Interviewer: The target is a DUF3806 domain-containing protein from Actinomyces, possibly just one domain of it: MARKDEAQPSECGASAPQISPLNEAETAWIDMLVSQADQAGLMTSPAALQEFLVAERAAWSSVAPEEREDPNPTVSMIGAALGQMLVNQCGLSWALVTDEYGTDAAVVGDPGQITLFPINAVAKRWTGQSEGDLADYVEGARRAIERRRRAEATA

The starting design is a 66-residue minibinder: MKFDSLKDLLDYLDENGYNSDMIRMNAPDNDYVVILMATKKDDPKLEIEGYERRKDGKVTAEIEEV

A model of the two together, with the target as the first chain:
């Protein structure tokens, strides 16, 4: 679900994350999730996606724990939609990233191996590890990436 | 702003009403850098971007209004 706490420093020597392109099945999986989000009207804006996240989490938490369905399909759909918005708005690409925390779908780009984990970002909001609005996440990511790209151009 | 660790920056952000998210990027000199984006909960025009130096874990951060 959510990745380990990334704020903790690594105790092992640095190992570069392994980034690989999605294979056909993984591509189809992401495409299916994005299509589901689009059919539900969620690809229109990050605000629509945020509203849906809040509503679905509230509904999920309103039933007894033993009656709750697995939230992972919903988290994955919202996260794939969020990731596709980052692809479209920030010039990123889907990839698999393997590091000390595991293997996860990510959106990556240049320069400097920019890497974000949109499904994990949604998972953190589902579990309460983060409270940030998804629209702020997208805009913040866009600005951070723009600053990095601008710094590379002037270096 | 300067902090001795990423945890100290995260504590500051929590105490001062910011949400934060991680982006991973390398610096131009091939240092591994974790970028922390933070926006003020009640005024999202205010944001902080933090950078962790791989060598010693020290963090610098800048506040901007957007």
């Amino acid at each position: 679900m959510a990745r380990k706490d990334e704020a903790q420093p690594s105790e092992c020597g640095a190992s570069a994350p392994q980034i690989s392109p999605l294979n056909e099945a993984e591509t189809a999986w992401i495409d299916m999730l994005v299509s589901q989000a689009d059919q539900a009207g969620l690809m229109t804006s990050p605000a629509a996606l945020q509203e849906f996240l809040v509503a679905e989490r509230a509904a999920w938490s309103s039933v007894a724990p033993e009656e709750r369905e697995d939230p992972n399909p919903t988290v994955s759909m919202i996260g794939a939609a969020l990731g596709q918005m980052l692809v479209n708005q920030c010039g990123l690409s889907w990839a698999l990233v393997t590091d000390e925390y595991g293997t996860d779908a990510a959106v990556v780009g240049d320069p400097g191996q920019i890497t974000l984990f949109p499904i994990n970002a949604v998972a953190k909001r589902w579990t309460g590890q983060s409270e940030g609005d998804l629209a702020d996440y997208v805009e913040g990511a866009r600005r951070a990436i723009e600053r990095r790209r601008r710094a590379e151009a002037t270096a | 702003m300067k902090f001795d660790s990423l945890k100290d920056l995260l504590d500051y952000l929590d105490e001062n009403g910011y949400n934060s998210d991680m982006i991973r990027m390398n610096a131009p000199d091939n240092d591994y850098v974790v970028i922390l984006m933070a926006t003020k909960k009640d005024d999202p025009k205010l944001e902080i971007e933090g950078y962790e130096r791989r060598k010693d874990g020290k963090v610098t951060a800048e506040i901007e209004e957007v």

Where do they meet?

Designer: The binder's strands lie against target helices bearing Arg125, Tyr137, Gly140, Arg143, Arg147 and Arg148, and its third strand pairs with the target's backbone at Gly112 and Thr115. Every structure and binding effect here is a computed prediction, with nothing measured in a laboratory.

Interviewer: With the starting design as the current lead, what does the binder mutation p.Pro28Trp do?

Designer: It is predicted to be strongly deleterious. Binder Pro28 sits in a loop against target Arg148, and with tryptophan no reliable complex emerges. The loop may need proline's rigidity or lack room for a large ring.

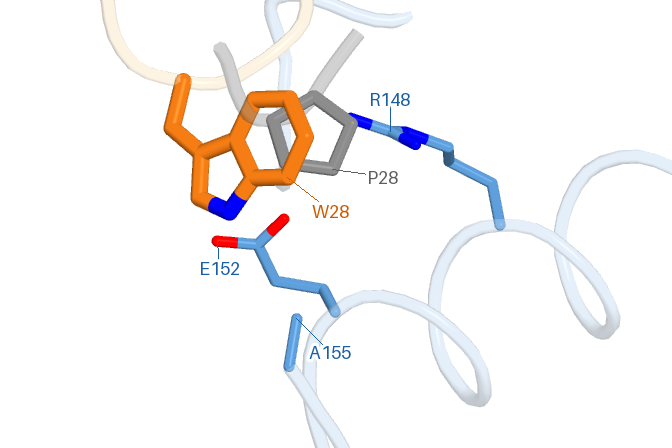
Close-up of p.Pro28Trp near target Arg148, Glu152 and Ala155, with the old side chain gray, the new one orange and target residues blue. Dashes in these pictures mark polar contacts in a single prediction; the discussion ignores those that don't recur across predictions.

Interviewer: What about p.Leu6Trp + p.Arg24Asp + p.Asn26Glu?

Designer: That scores below the current lead, and the pose is uncertain. Originally, binder Leu6 touches target Ala7, binder Arg24 forms salt bridges with target Glu6 and Asp99, and binder Asn26 hydrogen-bonds to target Gln113. Aspartate could repel arginine's acidic partners, but the mutations can't be judged separately.

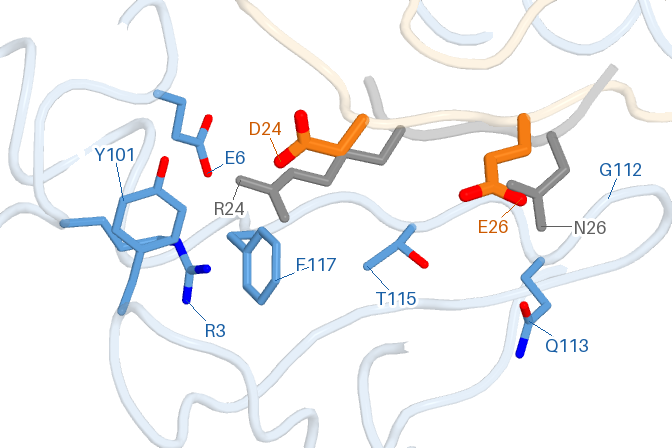
p.Arg24Asp + p.Asn26Glu overlaid on the earlier pose, near target Glu6, Tyr101, Gln113 and Thr115.

Interviewer: And p.Pro44Ile?

Designer: It is predicted to be neutral, so the current lead stays. Neither residue at this loop position holds a stable target contact. The binder shifts, gaining polar links to target Lys124, Asp136 and Arg148 while leaving Glu6 and Ala7, perhaps an even trade.

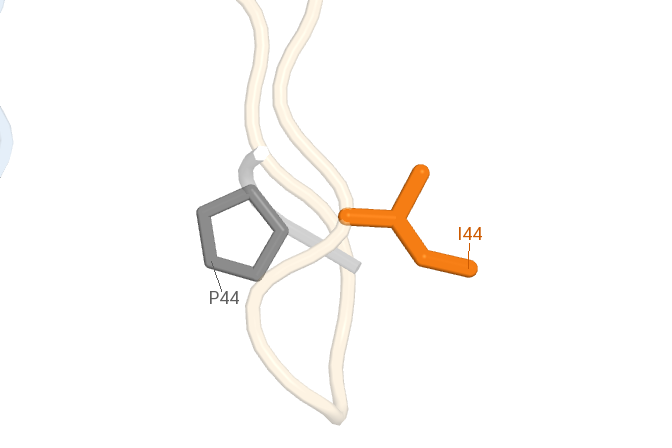
p.Pro44Ile with the old binder overlaid on the new pose, and no target residue near enough to draw.

Interviewer: How does p.Met37Ala fare?

Designer: It is expected to hurt. From the binder's fourth strand, Met37 rests on target Tyr137, Gly140 and Ala141. Alanine loses those contacts, probably because it is too short to reach the helix.

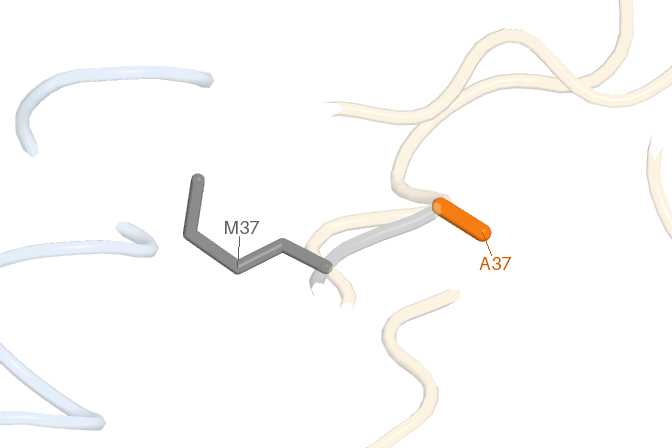
p.Met37Ala with the old binder overlaid on the new pose, and no target residue within drawing range.

Interviewer: What comes of p.Arg24Lys + p.Arg54Asn + p.Glu64Arg?

Designer: It scores level with the current lead and isn't kept. Binder Lys24 retains the bridge to target Asp99 and the backbone bond to Thr115, but loses Glu6 and Tyr101. Binder position 54 only grazes the target either way. Binder Arg64 replaces a salt bridge to target Arg147 with a like charge, so that bridge may be dispensable, unless the other mutations compensate.

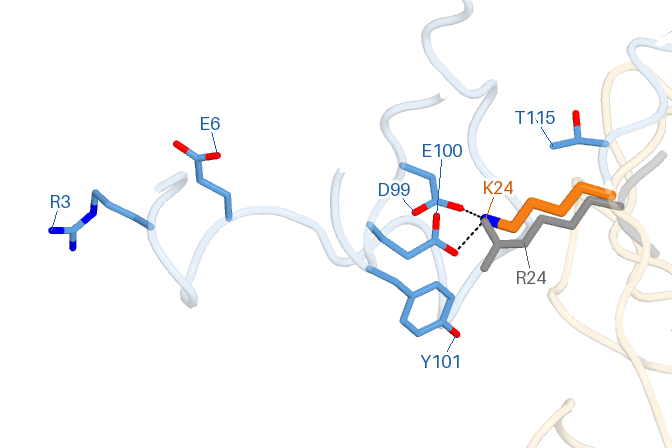
p.Arg24Lys among target Arg3, Glu6, Asp99, Tyr101 and Thr115.

Interviewer: What happens with p.Asp21Glu?

Designer: The calculation disfavors it. Binder Asp21, in the second strand, pairs with target Arg125 and lies against Tyr137. Glutamate keeps both and adds a hydrogen bond to target Ser130, so the contacts don't explain the drop. Its longer, more flexible side chain may be a cost.

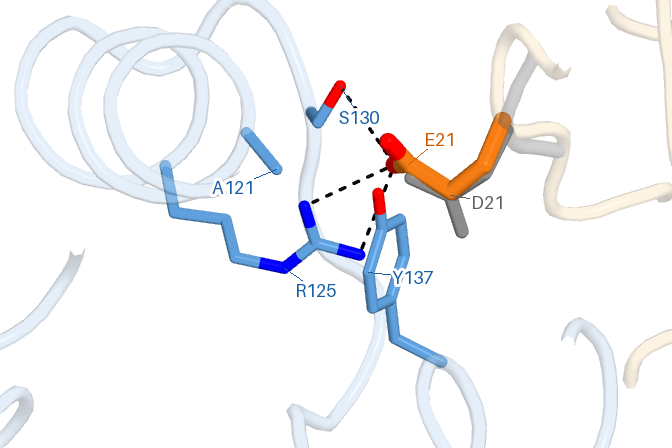
p.Asp21Glu beside target Arg125, Ser130 and Tyr137.

Interviewer: And p.Arg24Glu + p.Ala27Met + p.Glu49Gln?

Designer: That scores far below the current lead, with no dependable pose. Binder position 24 again turns acidic near target Glu6 and Asp99, while binder Glu49 loses the charge that pairs with target Arg147. Methionine adds bulk where binder Ala27 skims target Arg148. Any of these could contribute.

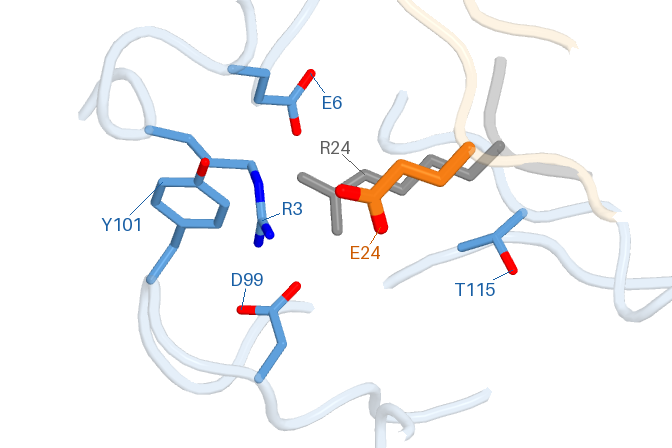
p.Arg24Glu overlaid on the earlier pose, near target Glu6, Asp99 and Tyr101.

Interviewer: Where does p.Leu6Ala + p.Asp21Lys + p.Arg54Asn land?

Designer: It is strongly disfavored by the calculation, and the binder can't be placed reliably. Lysine puts a positive charge where binder Asp21 meets target Arg125, a plausible cause. However, shortening Leu6 could also disturb the binder's helix or its contact with target Ala7. The mutation at 54 has already appeared in a neutral step.

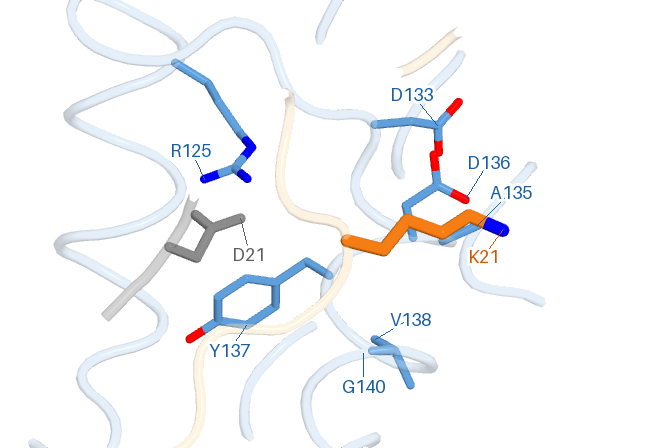
p.Asp21Lys overlaid on the earlier pose, near target Arg125, Asp136 and Tyr137.

Interviewer: What does p.Glu49Leu do?

Designer: It is predicted to be deleterious. Glu49, in the binder's fifth strand, forms a salt bridge with target Arg147, whereas leucine finds no lasting partner. The pose moves, and binder Glu62 picks up Arg147, but contacts with target Glu6 and Ala7 disappear. The replacement bridge apparently doesn't make up the loss.

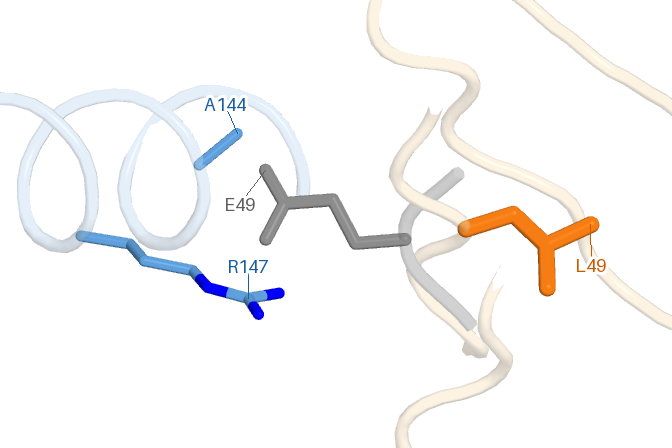
p.Glu49Leu near target Ala144 and Arg147.

Interviewer: How about p.Met37Trp + p.Thr39Lys + p.Val66Tyr?

Designer: The combination is predicted to be neutral and isn't carried forward. Binder Trp37 covers the same target residues as methionine. Binder Lys39 gains a salt bridge to target Asp136, and binder Tyr66 stays against target Arg143 while hydrogen-bonding to Arg147. Lost contacts with target Glu6 and Ala7 may offset those additions.

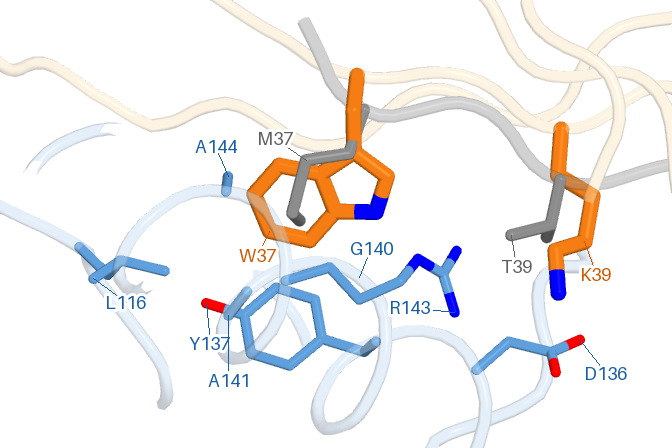
p.Met37Trp + p.Thr39Lys facing target Asp136, Tyr137, Gly140 and Ala141.

Interviewer: And p.Asn19Met?

Designer: That is expected to hurt. Binder Asn19 nestles against the target's Glu131–Gly132 loop, hydrogen-bonding to the backbone of Gly132. Methionine can't reproduce that bond and touches target Ser130 instead. The pose shifts, and binder Arg24 loses target Asp99. A small polar side chain seems to suit this loop.

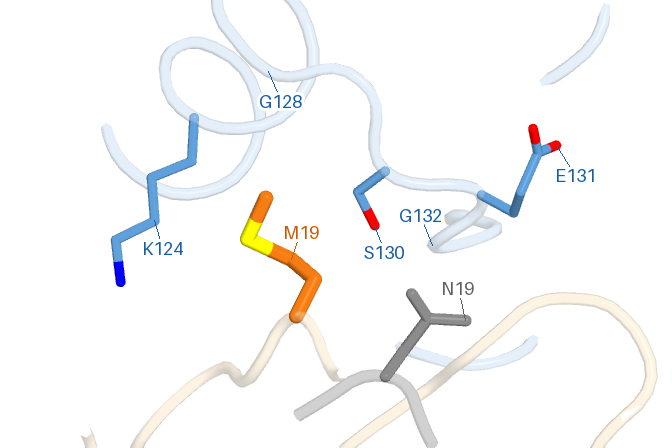
p.Asn19Met beside target Ser130, Glu131 and Gly132.

Interviewer: What is the result for p.Asn19Ser + p.Asp21Met + p.Asn26Tyr?

Designer: It is expected to hurt badly, and no trustworthy pose remains. Together these alter the binder's links to target Gly132, Arg125 and Gln113. Methionine can't form a salt bridge, and tyrosine may crowd the strand pairing, but their shares can't be separated.

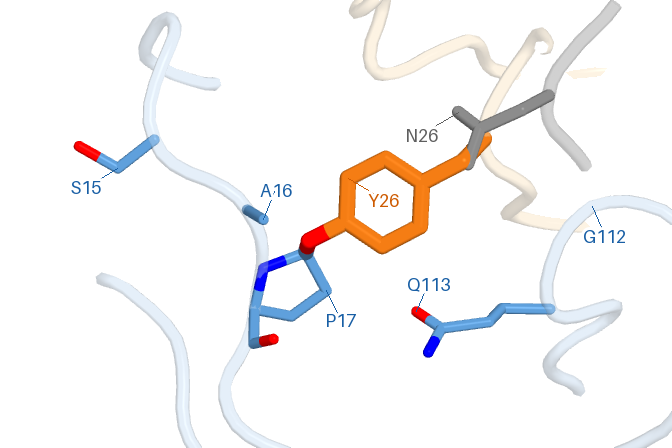
p.Asn26Tyr near target Pro17, Gly112 and Gln113.

Interviewer: What about p.Asp21Ile?

Designer: Even alone, it scores far below the current lead, with the binder's placement unresolved. Isoleucine offers a branched hydrocarbon where aspartate balances target Arg125. Alongside the glutamate result, this suggests both charge and length matter here.

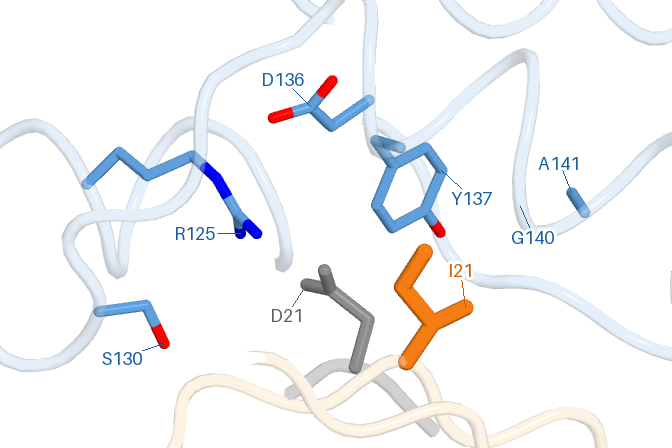
p.Asp21Ile near target Arg125, Ser130 and Tyr137.

Interviewer: How does p.Met37Leu fare?

Designer: It is favored by the calculation and becomes the current lead. Binder Leu37 keeps only target Gly140 from methionine's contacts. Elsewhere, binder Asn19 bonds to the backbone of target Glu131, the backbone of binder Ser20 bonds to target Lys124, and binder Arg24 no longer lies near the like-charged target Arg3. Leucine may seat the binder better, reaching the helix that alanine misses with less flexibility than methionine.

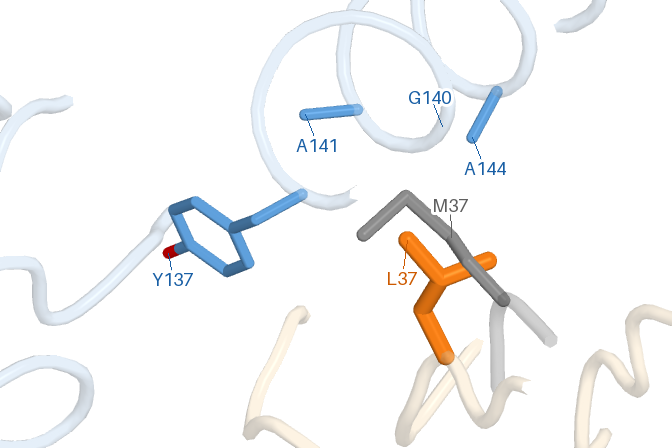
p.Met37Leu facing target Tyr137, Gly140, Ala141 and Ala144.

Interviewer: From there, what does p.Leu10Phe + p.Asn26Arg + p.Glu64Phe do?

Designer: It is predicted to be highly deleterious. Binder position 10 has no persistent target contact before or after. Binder Arg26 keeps the bonds to target Gly112 and Gln113 but loses the one to Arg148, and binder Phe64 leans on target Arg147 in place of a salt bridge. The pose shifts, undoing the recent bonds to target Glu131 and Lys124. No single mutation can be blamed.

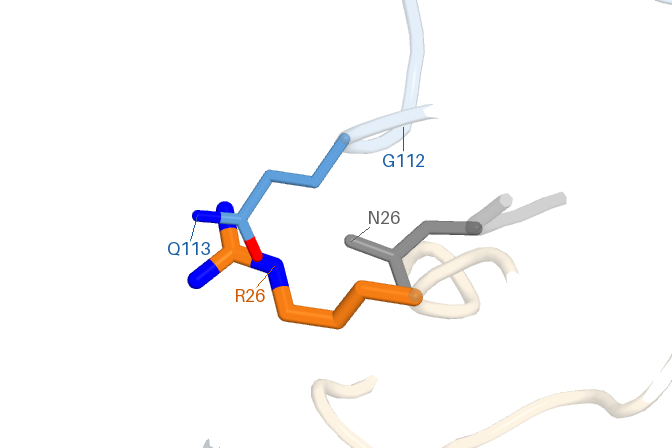
p.Asn26Arg beside target Gly112 and Gln113.

Interviewer: And p.Val34Ile + p.Thr39Ile + p.Glu64Phe?

Designer: It scores far above the current lead and replaces it. Binder positions 34 and 39, both in the fourth strand, previously lack stable target contacts. Now Ile34 brushes target Arg148 and Ile39 rests against target Asp136, while binder Phe64 again trades the salt bridge for packing against target Arg147. Isoleucine suits strands, and an aromatic ring can lie favorably along arginine. Credit belongs to the set, especially since Phe64 also appears in the previous step.

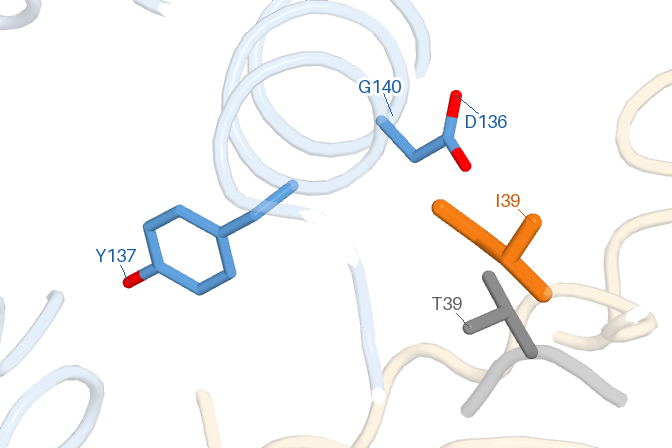
p.Thr39Ile near target Asp136, Tyr137 and Gly140.

Interviewer: What about p.Asp21Met + p.Asn26Glu + p.Glu52His?

Designer: The calculation heavily disfavors it and yields no convincing complex. In the current lead, binder Asp21 bridges target Lys124 and Arg125, which methionine can't do. Binder Asn26 links to target Gly112, Gln113 and Arg148, while binder Glu52 only skims target Ser10. Losing aspartate fits the earlier results, though it isn't isolated here.

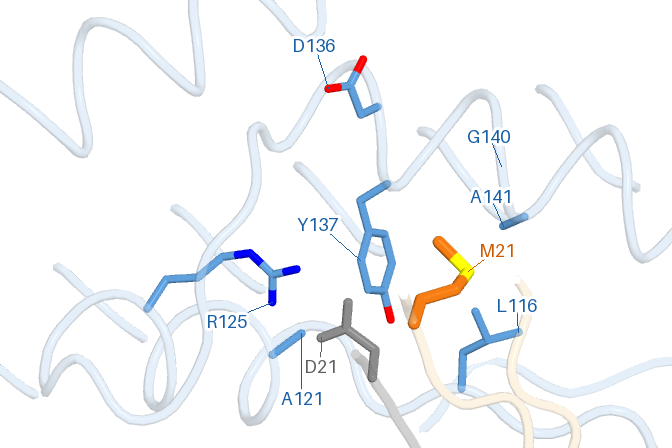
p.Asp21Met near target Leu116, Arg125 and Tyr137.

Interviewer: Which design is best overall?

Designer: The one carrying p.Val34Ile + p.Met37Leu + p.Thr39Ile + p.Glu64Phe. It scores far above the start, with a confidently predicted interface: MKFDSLKDLLDYLDENGYNSDMIRMNAPDNDYVIILLAIKKDDPKLEIEGYERRKDGKVTAEIFEV

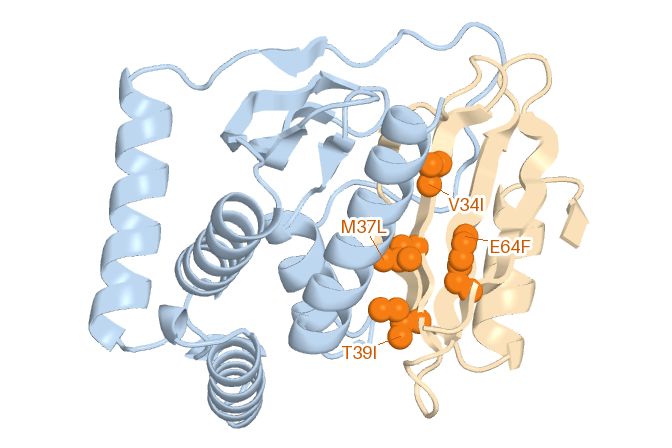
The final complex, with the target pale blue, the binder pale orange and side chains that differ from the start as orange spheres.

Interviewer: So what does this target want from a binder?

Designer: The predictions favor polar anchors around a nonpolar patch. The binder's anchors are Asp21 at target Lys124 and Arg125, Asn19 at the Glu131–Gly132 loop, and acidic Glu47 and Glu49 toward Arg147. Binder Arg24 and Asn26 supply backbone pairing with target Thr115 and Gly112, though their side chains are only varied in combinations.

For packing, the predictions favor binder Leu37 over target Gly140, Pro28 against target Arg148, and Ile34, Ile39 and Phe64 as a group. Binder Ile23 and Met25 cover target Leu116 and Ile114, but are never varied.

The predictions argue against lengthening binder Asp21 or removing its charge, and against methionine at 19, tryptophan at 28, alanine at 37 and leucine at 49. More tentatively, they disfavor an acid at 24 and replacements for Asn26.